Engineer: The target is a HIT domain-containing protein: MSKPGATAEANRQDPKDTIFAKIVAGQIPCKKVYEDDLCLVFDDIAPCAPVHCLIIPKKPIGGVSDLDGEEHKKILGHMMVTIPKVAEIKGIDGYRLVINEGVHGCQSVRWLHIHIIGGKQLSWPPGCNV

The starting binder is a nanobody: QVKLEESGGGSVQTGGSLRLTCAASGRTDSLSNMGWFRQAPGKEREFVSGISRRGIIFGYADSVKGRFTISRDNAKNTVDLQMNSLKPEDTAIYYCAAADPGKGNFEAEGYDYWGQGTQVTVSS

The two are predicted to dock like this:
């Protein structure tokens, strides 16, 4: 099933015009979990598990397909090593990481975000109804 | 039962420093995230900083970033807040908070245990 809002129009949006840009700028609120100079972690507004949060970069990056160069390597590496810290803060053991890319990947906001999903036994197989 | 006791508050001039200490006692083995909140007269209690059991600092309020440092010593069951370059707007009652496992974030509602508070007054 496709996700509502994961449209071609949504995926053509400039990252700076997205709701996540406004969250990073402090213009709209979120339920923060962790924050540093490179990234922000906050609870998903429509969680699919007892723990469902998003880790996003503070710099505008639209998605995985837009990753390029040493700056993006450093940002993504930092986000990946931050995820275990988020798991400790949330008190979860074991989790699934999901990155949706483009329309077929069900990306609904064109600002790179990694879903951190856990807090219960997750189903097998990993998240794919094919 | 968990008890939290703040100390180190007081009066200081603008530009000064203070170090707050929160001592936890009782059933501290199960405590998870701990943090500092503050409440200025006529304002809502606001998040200052938080730290996990293993010492992961999960954030600072924008207004204190670069000036305040949170730290935790599990051997002493304490959480400290080092406050440097103090400003009059830092004047508030500072509260220590602690959470049961899986709780405690940037919001006061996520914390299960609270101290009585310690007054910090920063004069011009």
């Amino acid at each position: 099933m496709s996700k509502p809002g994961a449209t071609a129009e949504a995926n053509r949006q400039d990252p700076k015009d997205t709701i996540f840009a406004k969250i990073v700028a402090g213009q709209i609120p979120c339920k923060k979990v962790y924050e540093d100079d490179l990234c922000l972690v906050f609870d998903d507004i429509a969680p699919c598990a007892p723990v469902h949060c998003l880790i996003i970069p503070k710099k505008p990056i639209g998605g995985v397909s837009d990753l390029d160069g040493e700056e993006h390597k450093k940002i993504l590496g930092h986000m990946m090593v931050t995820i275990p810290k988020v798991a400790e803060i949330k008190g979860i053991d074991g989790y699934r990481l999901v990155i949706n890319e483009g329309v077929h990947g069900c990306q609904s906001v064109r600002w790179l975000h990694i879903h951190i999903i856990g807090g219960k036994q997750l189903s097998w197989p990993p998240g794919c109804n094919v | 039962q968990v008890k939290l006791e703040e100390s180190g508050g007081g009066s200081v001039q603008t530009g000064g420093s203070l170090r707050l200490t929160c001592a936890a006692s009782g059933r501290t083995d199960s405590l998870s995230n701990m943090g500092w909140f503050r409440q200025a007269p006529g304002k809502e209690r606001e998040f200052v900083s938080g730290i996990s059991r293993r010492g992961i600092i999960f954030g600072y309020a924008d207004s204190v970033k670069g000036r305040f440092t949170i730290s935790r010593d599990n051997a002493k069951n304490t959480v400290d807040l080092q406050m440097n370059s103090l400003k009059p707007e830092d004047t508030a009652i500072y509260y220590c908070a602690a959470a049961d496992p899986g709780k405690g974030n940037f919001e006061a509602e996520g914390y299960d245990y609270w101290g009585q508070g310690t007054q910090v007054t920063v004069s011009s």

How does it sit?

Analyst: Every structure and outcome here is a model's prediction, untested by experiment. Numbering runs sequentially along each chain, without an antibody scheme.

The nanobody covers a target strand, Val33 to Glu35, and a helix carrying Lys85, Glu88 and Ile89. In CDR1, Asn33 hydrogen-bonds to the Ile89 backbone. In CDR2, Ser52, Arg54 and Ile56 surround Glu88, while Phe58 lies against Tyr34 and Ile89 and pairs its backbone with that of Glu35. In CDR3, Phe106 covers target residues Lys32 to Tyr34, and Glu107 forms a salt bridge with Lys31.

Engineer: What does E107V do?

Analyst: It makes binding less likely, by the model. Valine cannot form glutamate's salt bridge with target Lys31, which suggests that this charge pair helps position CDR3. The variant has no reliable pose to confirm that.

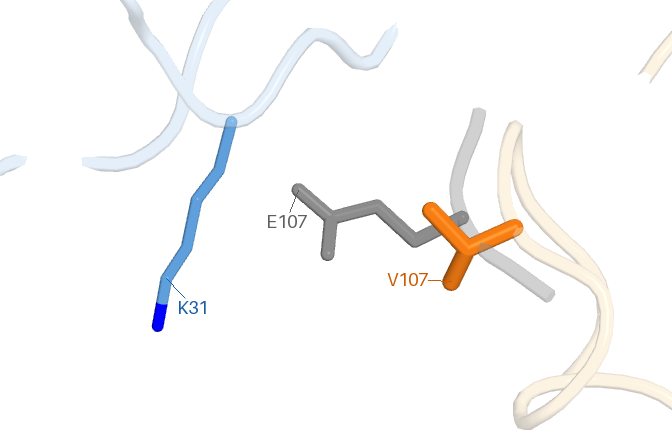
E107V beside target Lys31, with the old side chain gray, the new one orange and the target blue. Only one of the repeated predictions is pictured each time, with dashes for its possible hydrogen bonds; a bond that most other predictions lack is treated as absent in the text.

Engineer: And N33D/R54K/G59H?

Analyst: The model rates it far less likely to bind and cannot place it with confidence. Aspartate would put a negative charge by the target's Ile89 backbone, lysine alters a partner of Glu88, and histidine adds bulk where glycine grazes Glu35. The trial cannot separate these effects.

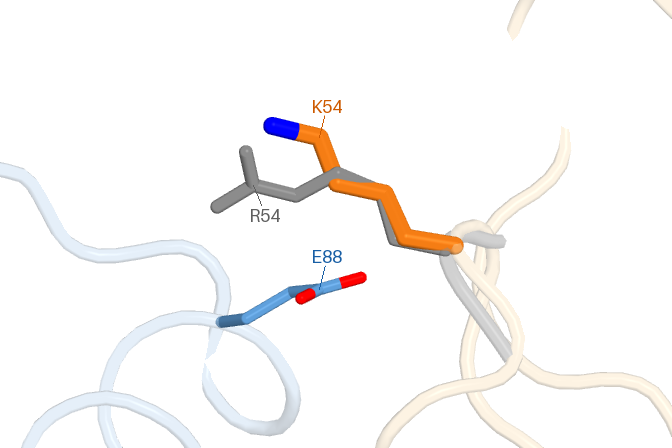
R54K and target Glu88, with the variant laid onto the parent's pose.

Engineer: What about N33A/S52R/R54K?

Analyst: Binding is again far less likely by the model, and the pose is uncertain. Alanine cannot make asparagine's hydrogen bond to target Ile89, and arginine may be too large for the spot where serine bonds to Glu88. Either could contribute.

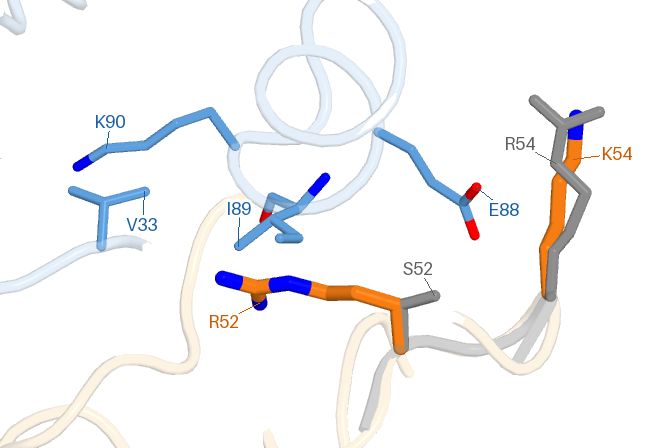
R54K and S52R overlaid on the parent's pose, with target Val33, Glu88, Ile89 and Lys90.

Engineer: How does R54N/F106Y fare?

Analyst: It is about as likely to bind, by the model, so the parent sequence stays. Asn54 trades the salt bridge with target Glu88 for a hydrogen bond and keeps the backbone bond. Tyr106 still rests on target Lys32 and Val33 but leaves Tyr34. A charge at binder position 54 seems dispensable, unless the swaps offset each other.

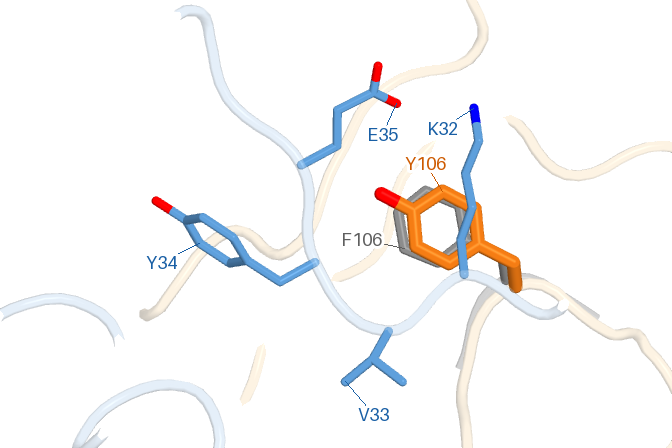
F106Y with target Lys32, Val33, Tyr34 and Glu35.

Engineer: What comes of S52K/I57F?

Analyst: A design far less likely to bind, according to the model, with no trustworthy pose. Ser52 hydrogen-bonds to target Glu88 in the parent, and Ile57 just brushes Tyr34. Both replacements are larger, so crowding is plausible.

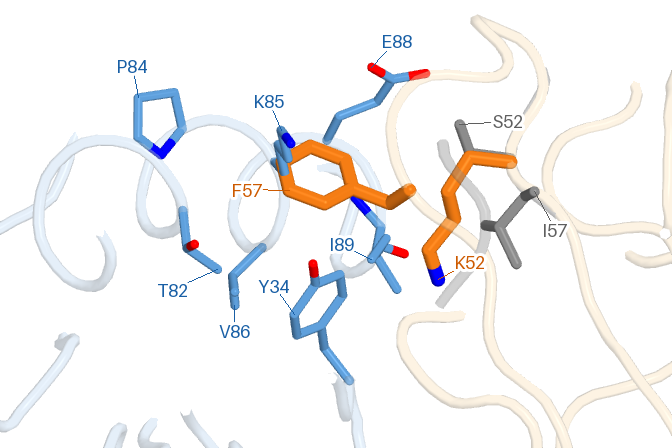
S52K and I57F laid onto the parent's pose, near target Tyr34, Lys85, Glu88 and Ile89.

Engineer: And R54K alone?

Analyst: That is more likely to bind, by the model, and becomes the parent sequence. Lys54 keeps the backbone hydrogen bond and packing with target Glu88, but the salt bridge goes, as does binder Ser52's packing there. The contacts don't explain the gain. The result does suggest that the accompanying swaps caused the earlier losses involving R54K.

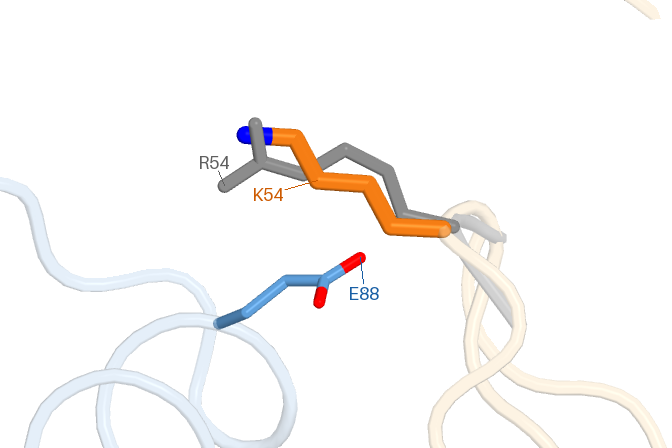
R54K beside target Glu88.

Engineer: What happens with N33L/F58K/F106M?

Analyst: The model finds it less likely to bind, and the pose shifts. Leu33 touches target Ile89 without the hydrogen bond. Lys58 gives up phenylalanine's hold on Tyr34, Glu35 and Ile89. Met106 gains a backbone bond to target Lys32 but leaves Val33 and Tyr34. Losing so much contact with the strand may matter, though no swap is isolated.

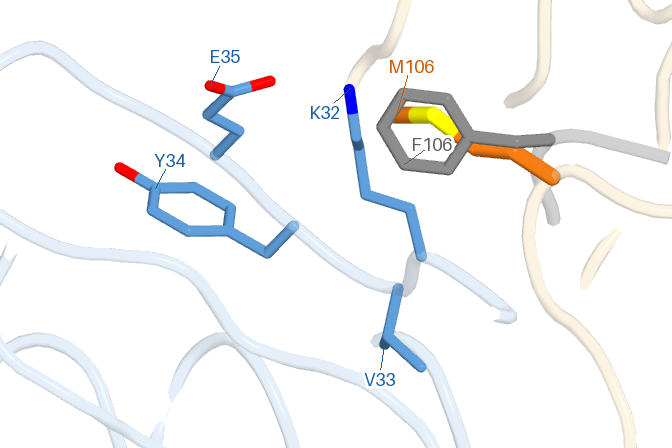
F106M with target Lys32, Val33, Tyr34 and Glu35.

Engineer: How about N105P?

Analyst: The predicted likelihood of binding is essentially unchanged, so the parent sequence stands. Asparagine only skims target Lys32, whereas proline settles against Val33 and Ile89. Its nonpolar ring suits those side chains, but the added contact brings no clear benefit here.

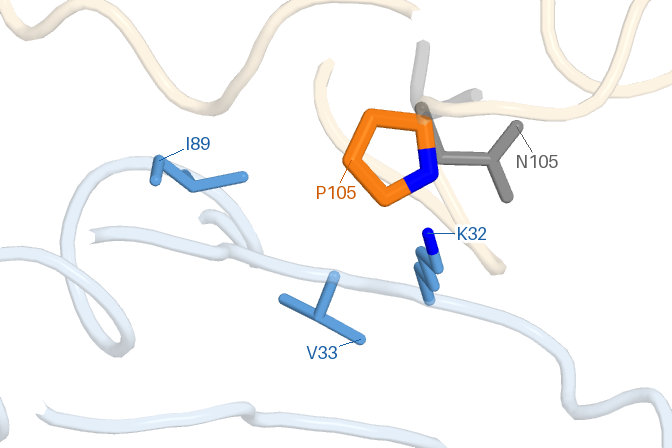
N105P with target Lys32, Val33 and Ile89.

Engineer: What does N33Y/I56Q give?

Analyst: By the model, it is far less likely to bind. No dependable pose emerges. Tyrosine replaces the small hydrogen-bond donor facing target Ile89, and polar glutamine replaces an isoleucine lying against Lys85 and Glu88. Those charged residues have nonpolar stems, which isoleucine may suit better.

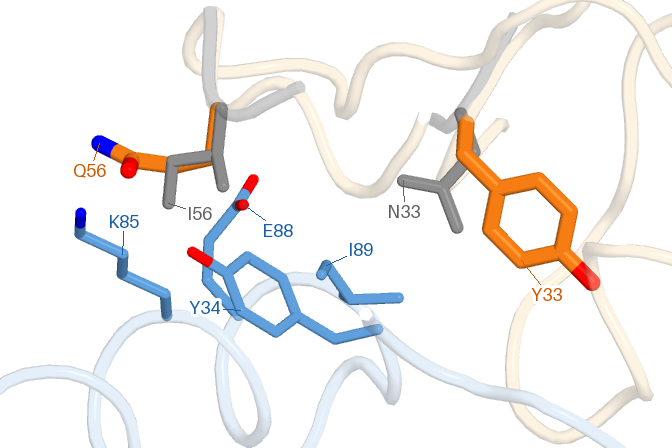
I56Q and N33Y with target Tyr34, Lys85, Glu88 and Ile89.

Engineer: And I57F by itself?

Analyst: Binding becomes far less likely, by the model, which cannot settle on a pose. Ile57 has only glancing contact with target Tyr34, so lost packing explains little. A rigid ring may crowd the target helix or disturb CDR2. This swap could account for the S52K/I57F result, leaving the effect of S52K unknown.

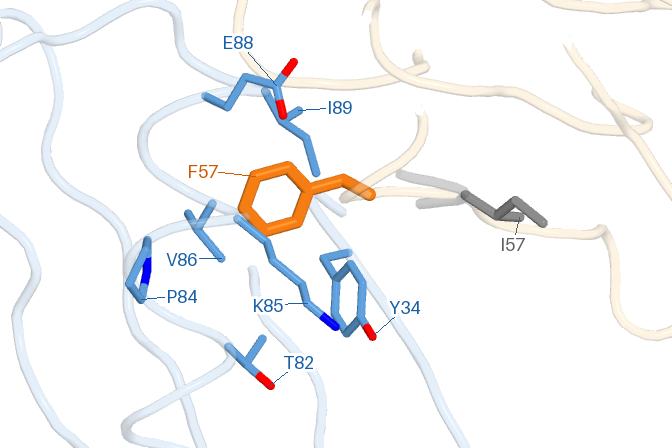
I57F overlaid on the parent's pose, near target Tyr34, Lys85, Glu88 and Ile89.

Engineer: What does N33M do?

Analyst: It leaves the design less likely to bind, by the model. Methionine leans on target Ile89 instead of hydrogen-bonding to its backbone. Binder Gly102 and Gly104 gain backbone bonds to target Lys90, but the new contacts apparently don't compensate.

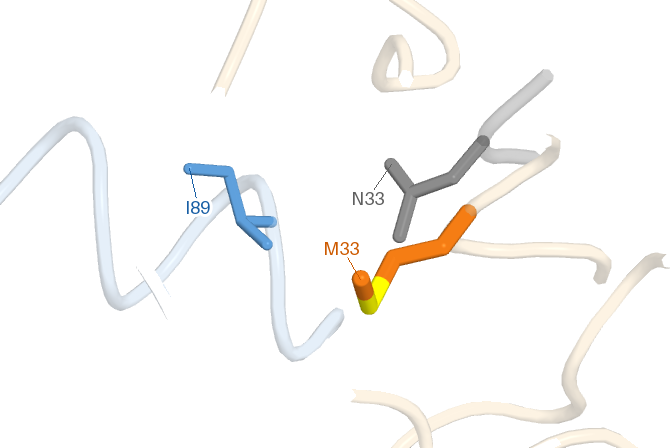
N33M beside target Ile89.

Engineer: And S32K/N33Y?

Analyst: The model makes this pair more likely to bind, and it joins R54K in the parent sequence. Binder Lys32 just reaches target Lys90, where serine had no steady contact, while Tyr33 loses the Ile89 bond and finds no lasting partner. The new hydrogen bonds are in CDR3, from the Lys103 backbone to target Lys31 and from Asn105 to the target's Val33 backbone. The benefit may therefore be indirect, and neither swap can take sole credit. Since tyrosine is tolerated here, I56Q looks more suspect in the earlier pair.

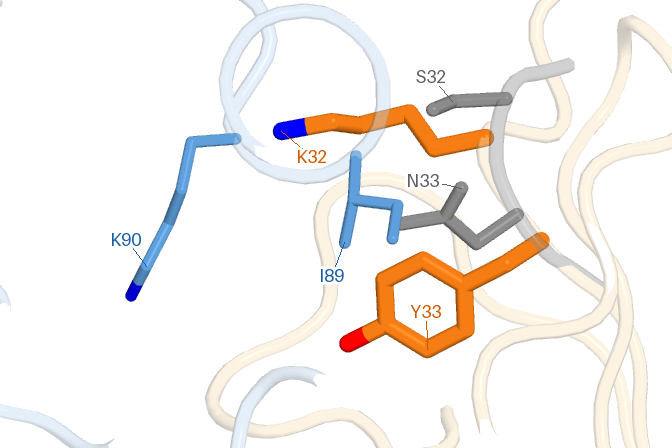
N33Y and S32K with target Ile89 and Lys90.

Engineer: How does Y33N/N105P/F106W fare?

Analyst: It is more likely to bind, by the model, and becomes the parent sequence. Asn33 restores the bond to the target's Ile89 backbone. Pro105 gives up asparagine's bond to target Val33 but nestles against both Val33 and Ile89. Trp106 hydrogen-bonds to the Val33 backbone, plausibly through the ring NH that phenylalanine lacks, and covers target Lys32, Val33 and now Glu35 instead of Tyr34. Binder Phe58 also leaves Tyr34, and Lys103 loses its bond to Lys31. Proline alone made little difference earlier, and the credit here belongs to the combination.

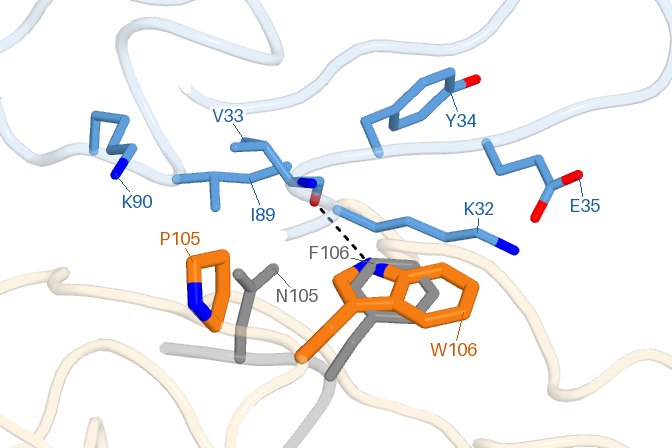
F106W and N105P with target Lys32 to Glu35, Ile89 and Lys90.

Engineer: What about W106M?

Analyst: Predicted binding is less likely, so tryptophan stays. Methionine lies along target Lys32 to Tyr34 and makes a backbone bond with Lys32, but loses the Val33 hydrogen bond and Glu35 contact. A broad ring with a donor seems to suit this strand better than a flexible chain.

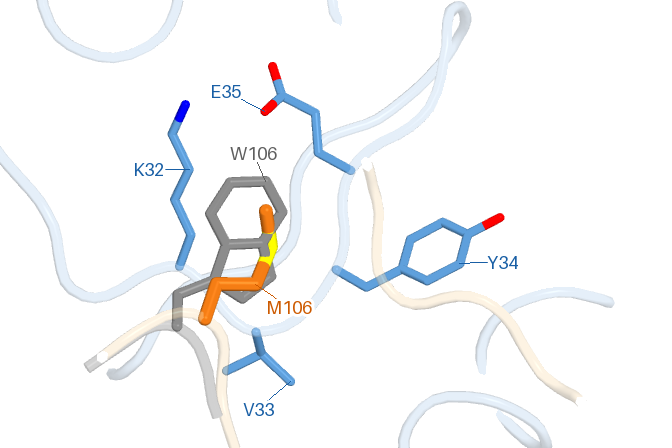
W106M with target Lys32, Val33, Tyr34 and Glu35.

Engineer: And F58L?

Analyst: The model sees binding as about equally likely, and the parent sequence keeps phenylalanine. Leucine preserves both the backbone pairing with target Glu35 and the packing against Ile89, so an aromatic ring appears unnecessary here.

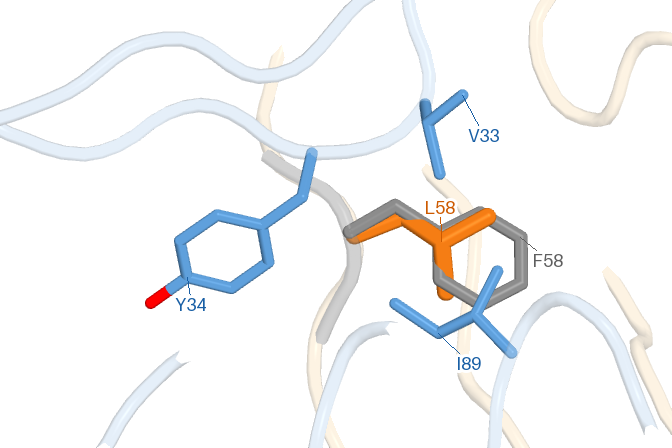
F58L with target Val33, Tyr34 and Ile89.

Engineer: Which design is best overall?

Analyst: The one carrying S32K/R54K/N105P/F106W. By the model, it is far more likely to bind than the start, and its interface is confidently predicted. Its sequence is: QVKLEESGGGSVQTGGSLRLTCAASGRTDSLKNMGWFRQAPGKEREFVSGISRKGIIFGYADSVKGRFTISRDNAKNTVDLQMNSLKPEDTAIYYCAAADPGKGPWEAEGYDYWGQGTQVTVSS

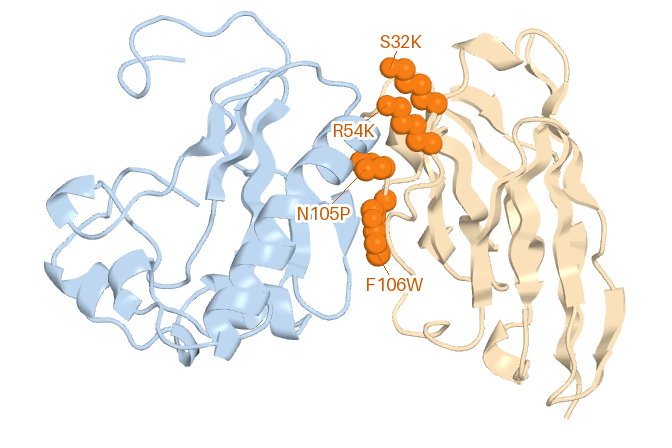
The final complex, with the target pale blue, the binder pale orange and side chains that differ from the start as orange spheres.

Engineer: What does this target want from a binder?

Analyst: The predictions favor hydrogen bonds to its exposed backbone, with nonpolar packing alongside. Along the target strand, that means tryptophan at binder position 106, accompanied by Pro105, and phenylalanine or leucine at 58. Against the helix, they favor a small polar Ser52, nonpolar Ile56 and lysine over arginine at 54, all around target Glu88. Binder Asn33 supplies the bond to the Ile89 backbone, although tyrosine is tolerated there alongside S32K.

The clearest things to avoid are phenylalanine at 57, valine in place of Glu107, and methionine at 33 or 106. Long positive side chains at 52, glutamine at 56 and lysine at 58 also look unfavorable, but that evidence comes only from combined swaps.